# Reading a nanobody interface with a bacterial DUF2249 protein

The target is a bacterial DUF2249 domain-containing protein, and the sequence used here may be just one domain of it. The site combines a helical surface of arginines and hydrophobic residues with a neighbouring strand and nearby loops. The binder is a 124-residue nanobody (VHH).

Target sequence: MSSNPNASNNEPTPVDLRPLAPPQRHATVFAALDALETGGTFVLINDHAPLPLLRRIEETWPDAFRIEFLRDGPEVWQVAIERTA

Starting nanobody: QVQLVETGGGLVQPGGSLRLSCAASGFTFSDAFMGWARQVPGKGLEWVSYIEEEGLIKYQSSVKGRFTISRDNAKSTVYLQMNSLKPEDTAVYYCARVDYSLIGGTLRQGPVYWGQGTQVTVSS

Folding the sequences together gives this model.
Amino acid sequence: MSSNPNASNNEPTPVDLRPLAPPQRHATVFAALDALETGGTFVLINDHAPLPLLRRIEETWPDAFRIEFLRDGPEVWQVAIERTA
Amino acid sequence: QVQLVETGGGLVQPGGSLRLSCAASGFTFSDAFMGWARQVPGKGLEWVSYIEEEGLIKYQSSVKGRFTISRDNAKSTVYLQMNSLKPEDTAVYYCARVDYSLIGGTLRQGPVYWGQGTQVTVSS
């Protein structure tokens, strides 16, 4: 019996932003969200609460994404961003 | 207990300069959205400038080019350098910390924490 952890149809692989400089973090996330289908979810990992990024997302796509902190620090943040429209 | 203490206000002639400082304590300063607002006598409170956690800066159009906001995370301090001051800049200036939180999956602005204010008077 084998598990299929990376092949789960509904579980996106988290993208670790911590190695990236802040402009690359924003660019990476924005490109992923722009390509995301309605109902799809993008998950990021960060070294702090990414509030500036989340403000930019809401400014760019008002009411199009739902945000959930899956892990809320204090050392690691994991944030799910689901396209709802 | 969040504390914000403004200093650097005073009386200055038109065209002069002042530097306001806001010493912060009681929270992790480097994670904070900080700003300055002012209350002109007889008028409501208006935002002047803000600086986000990652350094993005915005200015009210009437002060852009004359005022500069900055932060020093090592000193937990936000500054407002005010140059080319005009009589209409006369106001009580307040330091602010702005909170945000998720409510129902949507990012919402929460409470604003204010300092006591510092008077700036521009007069000949």

All structures and outcomes here are model predictions, not experimental results. Numbering is sequential along each chain and follows no antibody scheme. Each candidate is made from, and compared with, the best design so far, called the reference.

At the start, the binder's Phe33 (CDR1) and Tyr100 (CDR3) rest against target Arg55. From CDR2, Glu52 and Glu53 form salt bridges with that same arginine, while Glu54 reaches target His48 and Pro52. Further along CDR3, Leu102 and Gly105 meet the target's strand, and Leu107 lies on its helix.

## CDR3 and the helix face

In the p.Leu107Asn variant, predicted recognition of the target is far poorer. Binder Leu107 sits against target Leu54 and Arg55, and with asparagine there the complex cannot be modelled with confidence. Asparagine is close in size but polar, so it probably makes a poor partner for a leucine and the hydrocarbon stem of an arginine.

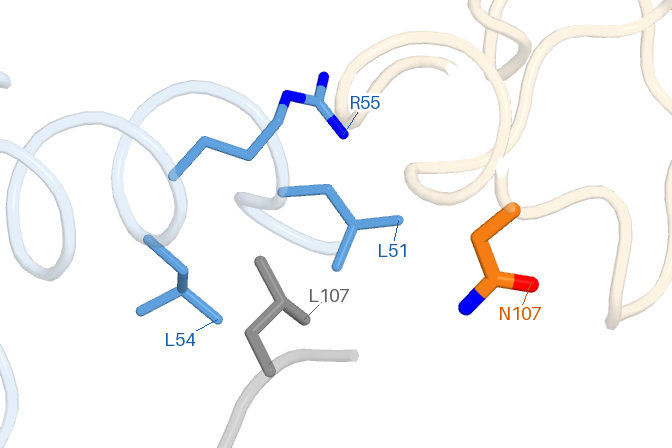
Close-up of p.Leu107Asn laid onto the reference pose, with the old side chain gray, the new one orange, and target Leu51, Leu54 and Arg55 blue. Each close-up shows one of several predicted models, with close polar atoms joined by dashes; the text goes by what most predictions agree on, which may be fewer bonds.

## CDR2 and its neighbours around the arginines

Binding is next evaluated for p.Glu53Leu, which is predicted to hurt it badly. Binder Glu53 lies against target Pro52 and pairs with Arg55, whereas the leucine candidate has no reliable placement. Leucine could in principle cover a proline, but it cannot balance a positive charge, which is the likely problem.

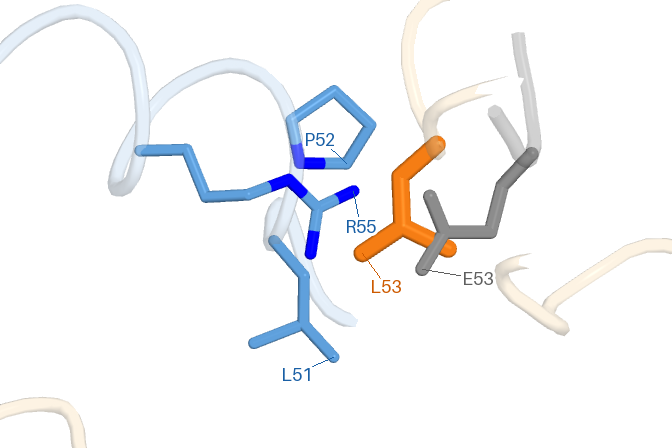
The p.Glu53Leu mutation on the reference pose, beside target Leu51, Pro52 and Arg55.

In terms of predicted binding, p.Phe33Trp/p.Glu53Leu is a large step backward from the reference. Both binder positions originally touch target Arg55, and again no trustworthy pose emerges. The larger ring does not rescue the loss of Glu53, though this pair cannot tell us what tryptophan would do alone.

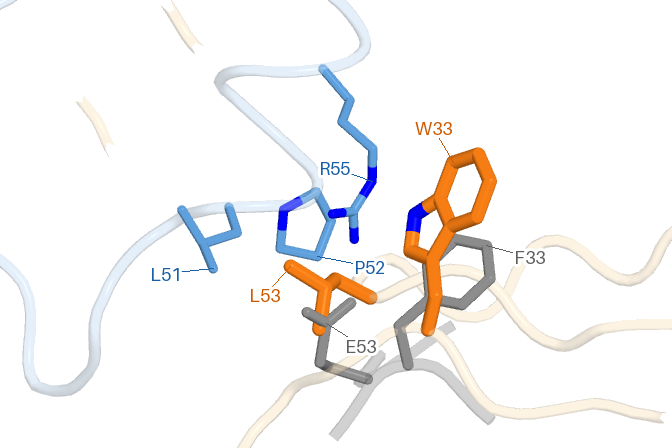
The p.Phe33Trp/p.Glu53Leu pair overlaid on the reference pose, with target Leu51, Pro52 and Arg55.

In the computational screen, p.Glu52Lys/p.Leu102Met is predicted to weaken binding greatly. Binder Glu52 forms salt bridges with target Arg55 and Arg56, and binder Leu102 covers target Ile67 and Phe69. The candidate's own contacts are too uncertain to read. Repulsion between lysine and the arginines is plausible, but the methionine may contribute too.

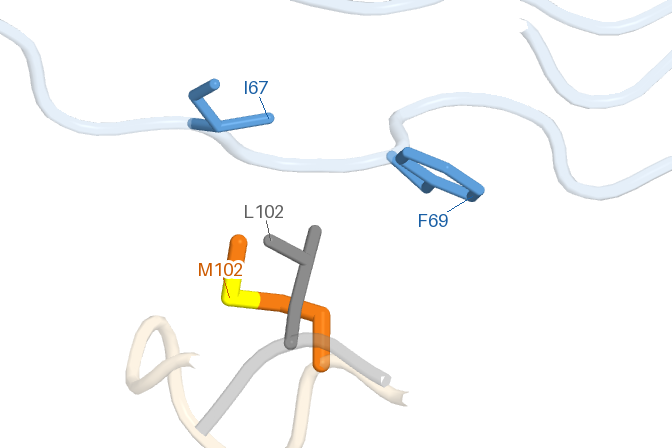
The p.Leu102Met mutation placed on the reference pose, near target Ile67 and Phe69.

For p.Glu52Asp, the predicted verdict is a roughly equivalent binder. The shorter acid keeps the salt bridge to target Arg56 but loses the one to Arg55, and binder Glu54 loses its hydrogen bond to target His48. Negative charge at position 52 may therefore matter more than exact reach. The reference keeps its glutamate.

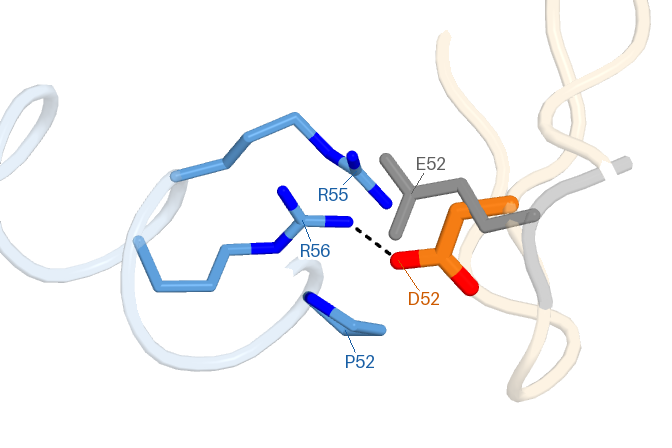
The p.Glu52Asp mutation with target Pro52, Arg55 and Arg56.

In the p.Glu54Asn/p.Gly105Ala variant, modelled recognition is much poorer. In the reference, binder Glu54 hydrogen-bonds to target His48 and touches Pro52, while binder Gly105 makes a backbone-to-backbone hydrogen bond with target Ile67. The candidate has no dependable pose. Removing a charge or restricting a flexible backbone could each be costly, and the pair does not separate them.

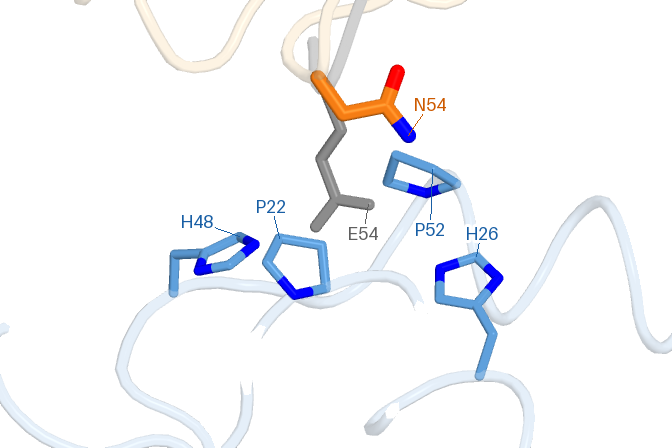
The p.Glu54Asn mutation on the reference pose, with target Pro22, His26, His48 and Pro52.

## CDR3 from helix to strand

Binding is evaluated for p.Tyr100Phe, which is predicted to help. Either ring lies against target Arg55, so the tyrosine hydroxyl appears dispensable. Binder Leu102 also gains contact with target Glu68. The loop may settle better without the hydroxyl, although the contacts offer no firm explanation. This candidate becomes the reference.

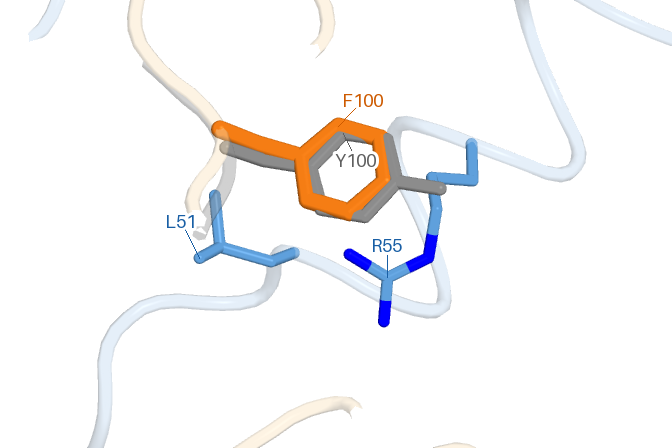
The p.Tyr100Phe mutation beside target Leu51 and Arg55.

In terms of predicted binding, p.Gly104Asn/p.Thr106His is an improvement over that reference. Binder Gly104 has no steady target contact, and its replacement only grazes target Arg66. Binder Thr106 just brushes target Glu58, whereas His106 rests against target Asp63 and hydrogen-bonds to the backbone of Phe65.

Elsewhere, binder Arg108 gains salt bridges to target Glu58 and Asp63, while binder Leu102 loses its contact with Glu68. The new polar network plausibly explains the gain, but neither mutation is tested alone. Both are carried forward with Phe100.

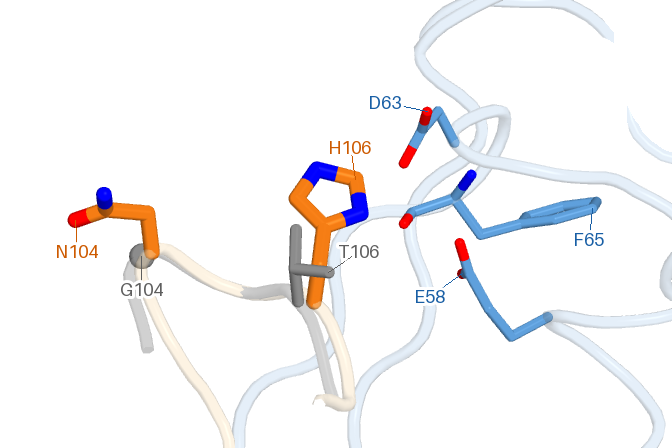
The p.Gly104Asn/p.Thr106His pair with target Glu58, Asp63 and Phe65.

In the screen, p.Leu107Trp is predicted to weaken binding sharply. Tryptophan keeps leucine's contacts with target Leu54 and Arg55 and adds Leu51. The pose shifts, and binder Glu54 picks up packing and a hydrogen bond with target His48 that the current reference lacks. The bulky ring may be pushing the binder out of a better fit. Together with the asparagine result, this suggests that position 107 needs both hydrophobicity and moderate size.

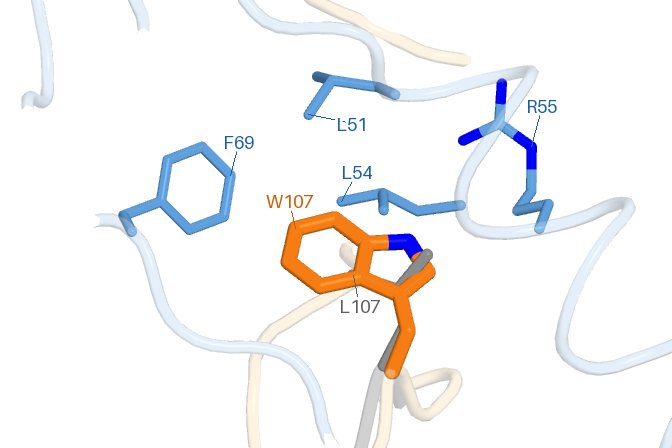
The p.Leu107Trp mutation among target Leu51, Leu54, Arg55 and Phe69.

## The surroundings of target Arg55

For p.Glu52Trp/p.Leu56Trp, the predicted verdict is a severely impaired binder. Binder Trp52 lies against target Pro52 and Arg55, replacing the salt bridges to Arg55 and Arg56. Binder position 56 goes from skimming target Arg56 to resting on it and on His26. Meanwhile, binder Phe33 loses its packing on Arg55, Glu53 its salt bridge, and Glu54 its contact with target Pro52. The added bulk seems to disrupt a well-matched charged patch.

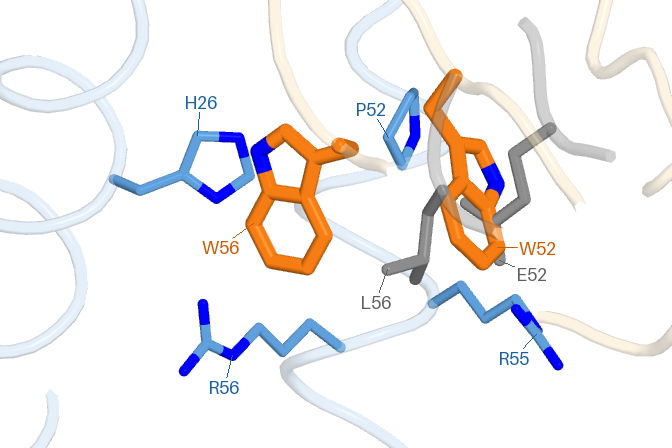
The p.Glu52Trp/p.Leu56Trp pair with target His26, Pro52, Arg55 and Arg56.

In the p.Glu53Val/p.Leu102Val variant, computed recognition is far poorer. Binder Val53 touches target His48 and Pro52 but cannot pair with Arg55, while binder Val102 still meets target Ile67 and Phe69. In CDR2, Glu52 gains contact with target Pro52, and Glu54 gains hydrogen bonds to target His26 and His48. In CDR3, however, His106 loses its bond to target Phe65 and Arg108 loses its salt bridges. Those losses probably outweigh the gains, though neither valine can be singled out.

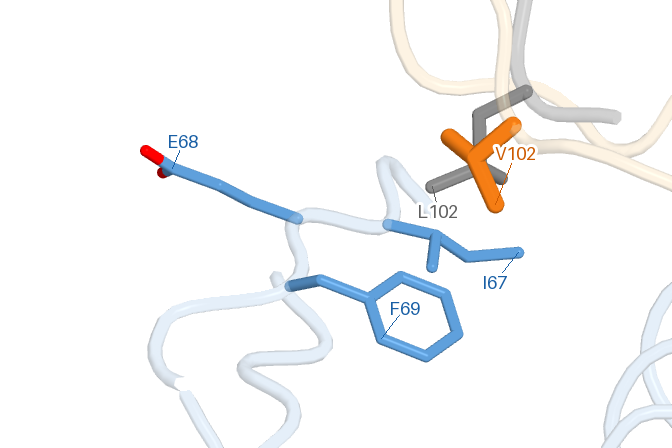
The p.Leu102Val mutation beside target Ile67, Glu68 and Phe69.

Binding is evaluated for p.Phe100Leu, which is predicted to hurt it considerably. Binder Phe100 sits against target Arg55, but leucine makes only glancing contact with Arg55 and Leu51. Since tyrosine and phenylalanine both maintain the packing, an aromatic ring seems to matter more than hydrophobicity alone. Such rings offer a broad, electron-rich face that suits arginine.

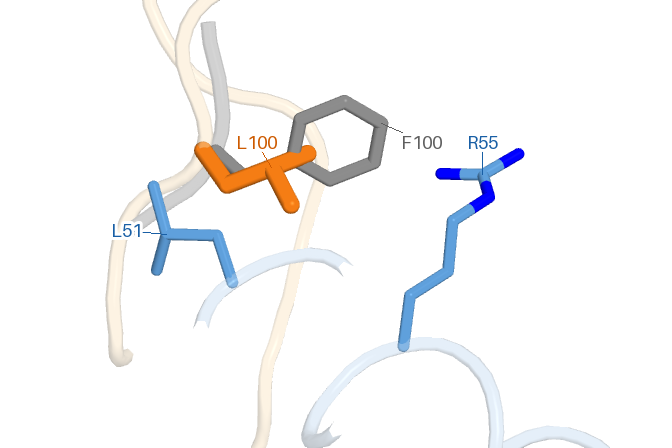
The p.Phe100Leu mutation with target Leu51 and Arg55.

## The strand edge

In terms of expected binding, p.Phe33Gln/p.Gly105Glu is a long step backward. Binder Gln33 scarcely reaches target Arg55, where phenylalanine makes full contact. Binder Glu105 keeps the backbone bond to target Ile67 and adds packing and a salt bridge with Arg66, but it also approaches the negatively charged target Glu68. Lost aromatic packing, charge repulsion or both could outweigh the new salt bridge.

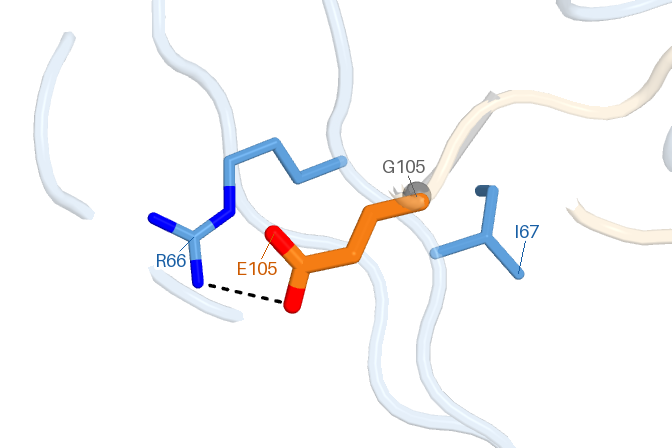
The p.Gly105Glu mutation next to target Arg66 and Ile67.

In the screen, p.Asn104His/p.Gly105Ala is predicted to leave binding about unchanged. Binder His104 grazes target Arg66 just as asparagine does. Binder Ala105 adds contact with Arg66 and preserves the backbone bond to Ile67, so glycine is not essential in this setting. That casts some suspicion on p.Glu54Asn in the earlier pair containing Ala105, although the surrounding loop has since changed. Neither mutation is carried forward.

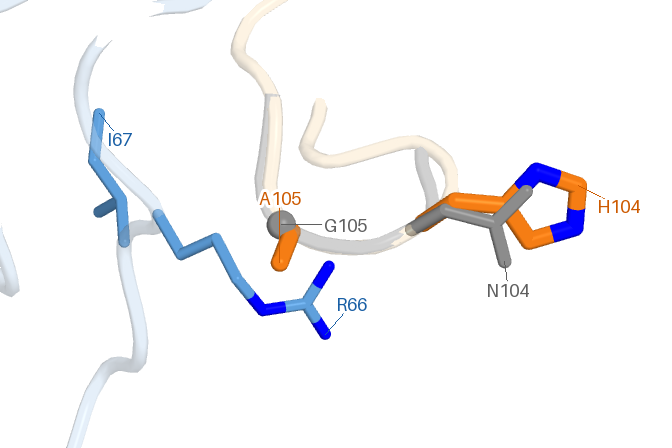
The p.Asn104His/p.Gly105Ala pair with target Arg66 and Ile67.

## The acidic side of CDR2

For p.Glu53Gln, the predicted verdict is a greatly impaired binder. Glutamine keeps the contact with target Pro52 but loses the salt bridge to Arg55, and a regained hydrogen bond from binder Glu54 to target His48 does not compensate. Because glutamine has nearly the shape of glutamate, this is the cleanest evidence that position 53 needs the charge. The leucine and valine candidates agree.

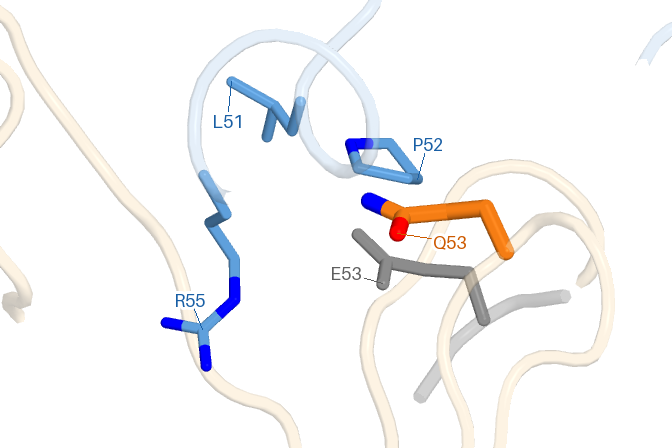
The p.Glu53Gln mutation near target Leu51, Pro52 and Arg55.

In the p.Glu52Ala/p.Leu102Phe variant, predicted recognition is much poorer. Alanine removes the acid that pairs with target Arg55 and Arg56, while phenylalanine enlarges the side chain facing target Ile67 and Phe69. No convincing complex is modelled, so the contacts cannot distinguish lost charge from crowding.

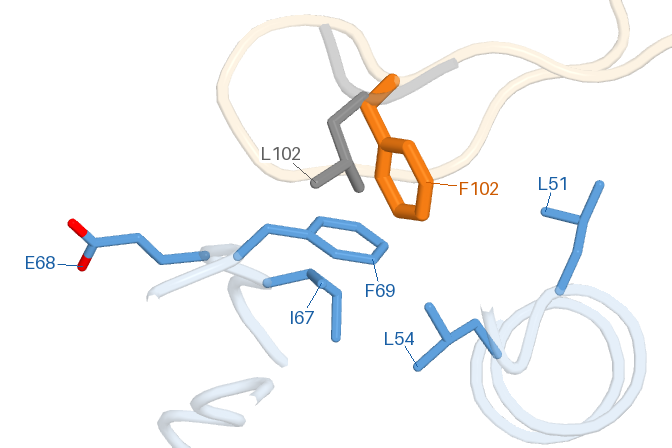
The p.Leu102Phe mutation on the reference pose, with target Leu51, Leu54, Ile67, Glu68 and Phe69.

## The whole interface

The best design overall is p.Tyr100Phe/p.Gly104Asn/p.Thr106His. It is predicted to bind far better than the starting nanobody, and its interface is modelled with confidence.

Final nanobody: QVQLVETGGGLVQPGGSLRLSCAASGFTFSDAFMGWARQVPGKGLEWVSYIEEEGLIKYQSSVKGRFTISRDNAKSTVYLQMNSLKPEDTAVYYCARVDFSLINGHLRQGPVYWGQGTQVTVSS

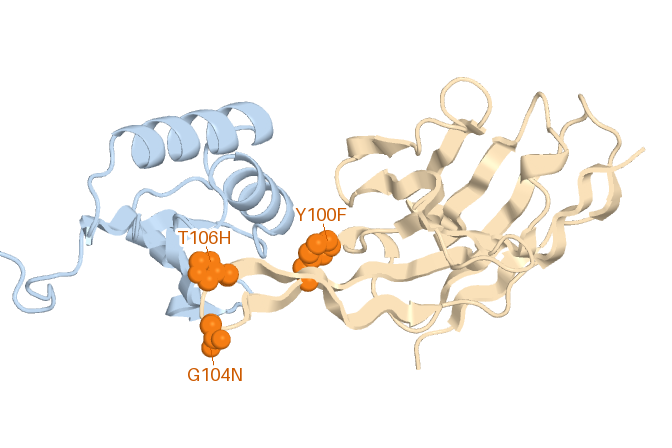
The final complex, with the target pale blue, the binder pale orange and the side chains that differ from the start as orange spheres.

The predictions favor a binder that surrounds target Arg55 with acids and nonpolar surfaces. That means glutamate at binder position 53, glutamate or aspartate at 52 to reach target Arg56, a ring at 100 (preferably phenylalanine) and leucine at 107. Binder Phe33, Glu54 and Leu102 are sensible to keep, although they are only ever changed alongside another residue.

Along the strand, the predictions favor a small residue at binder position 105 that keeps the backbone bond to target Ile67. They also favor Asn104 with His106, a combination in which His106 engages target Asp63 and Phe65, and binder Arg108 pairs with target Glu58 and Asp63.

They argue against neutralizing Glu53, removing the ring at 100, or making 107 polar or very bulky. Removing the acid at 52 also looks risky, on the evidence of paired mutations. Extra contacts, such as those with target His48, are not predicted to make up for disturbing the residues around Arg55.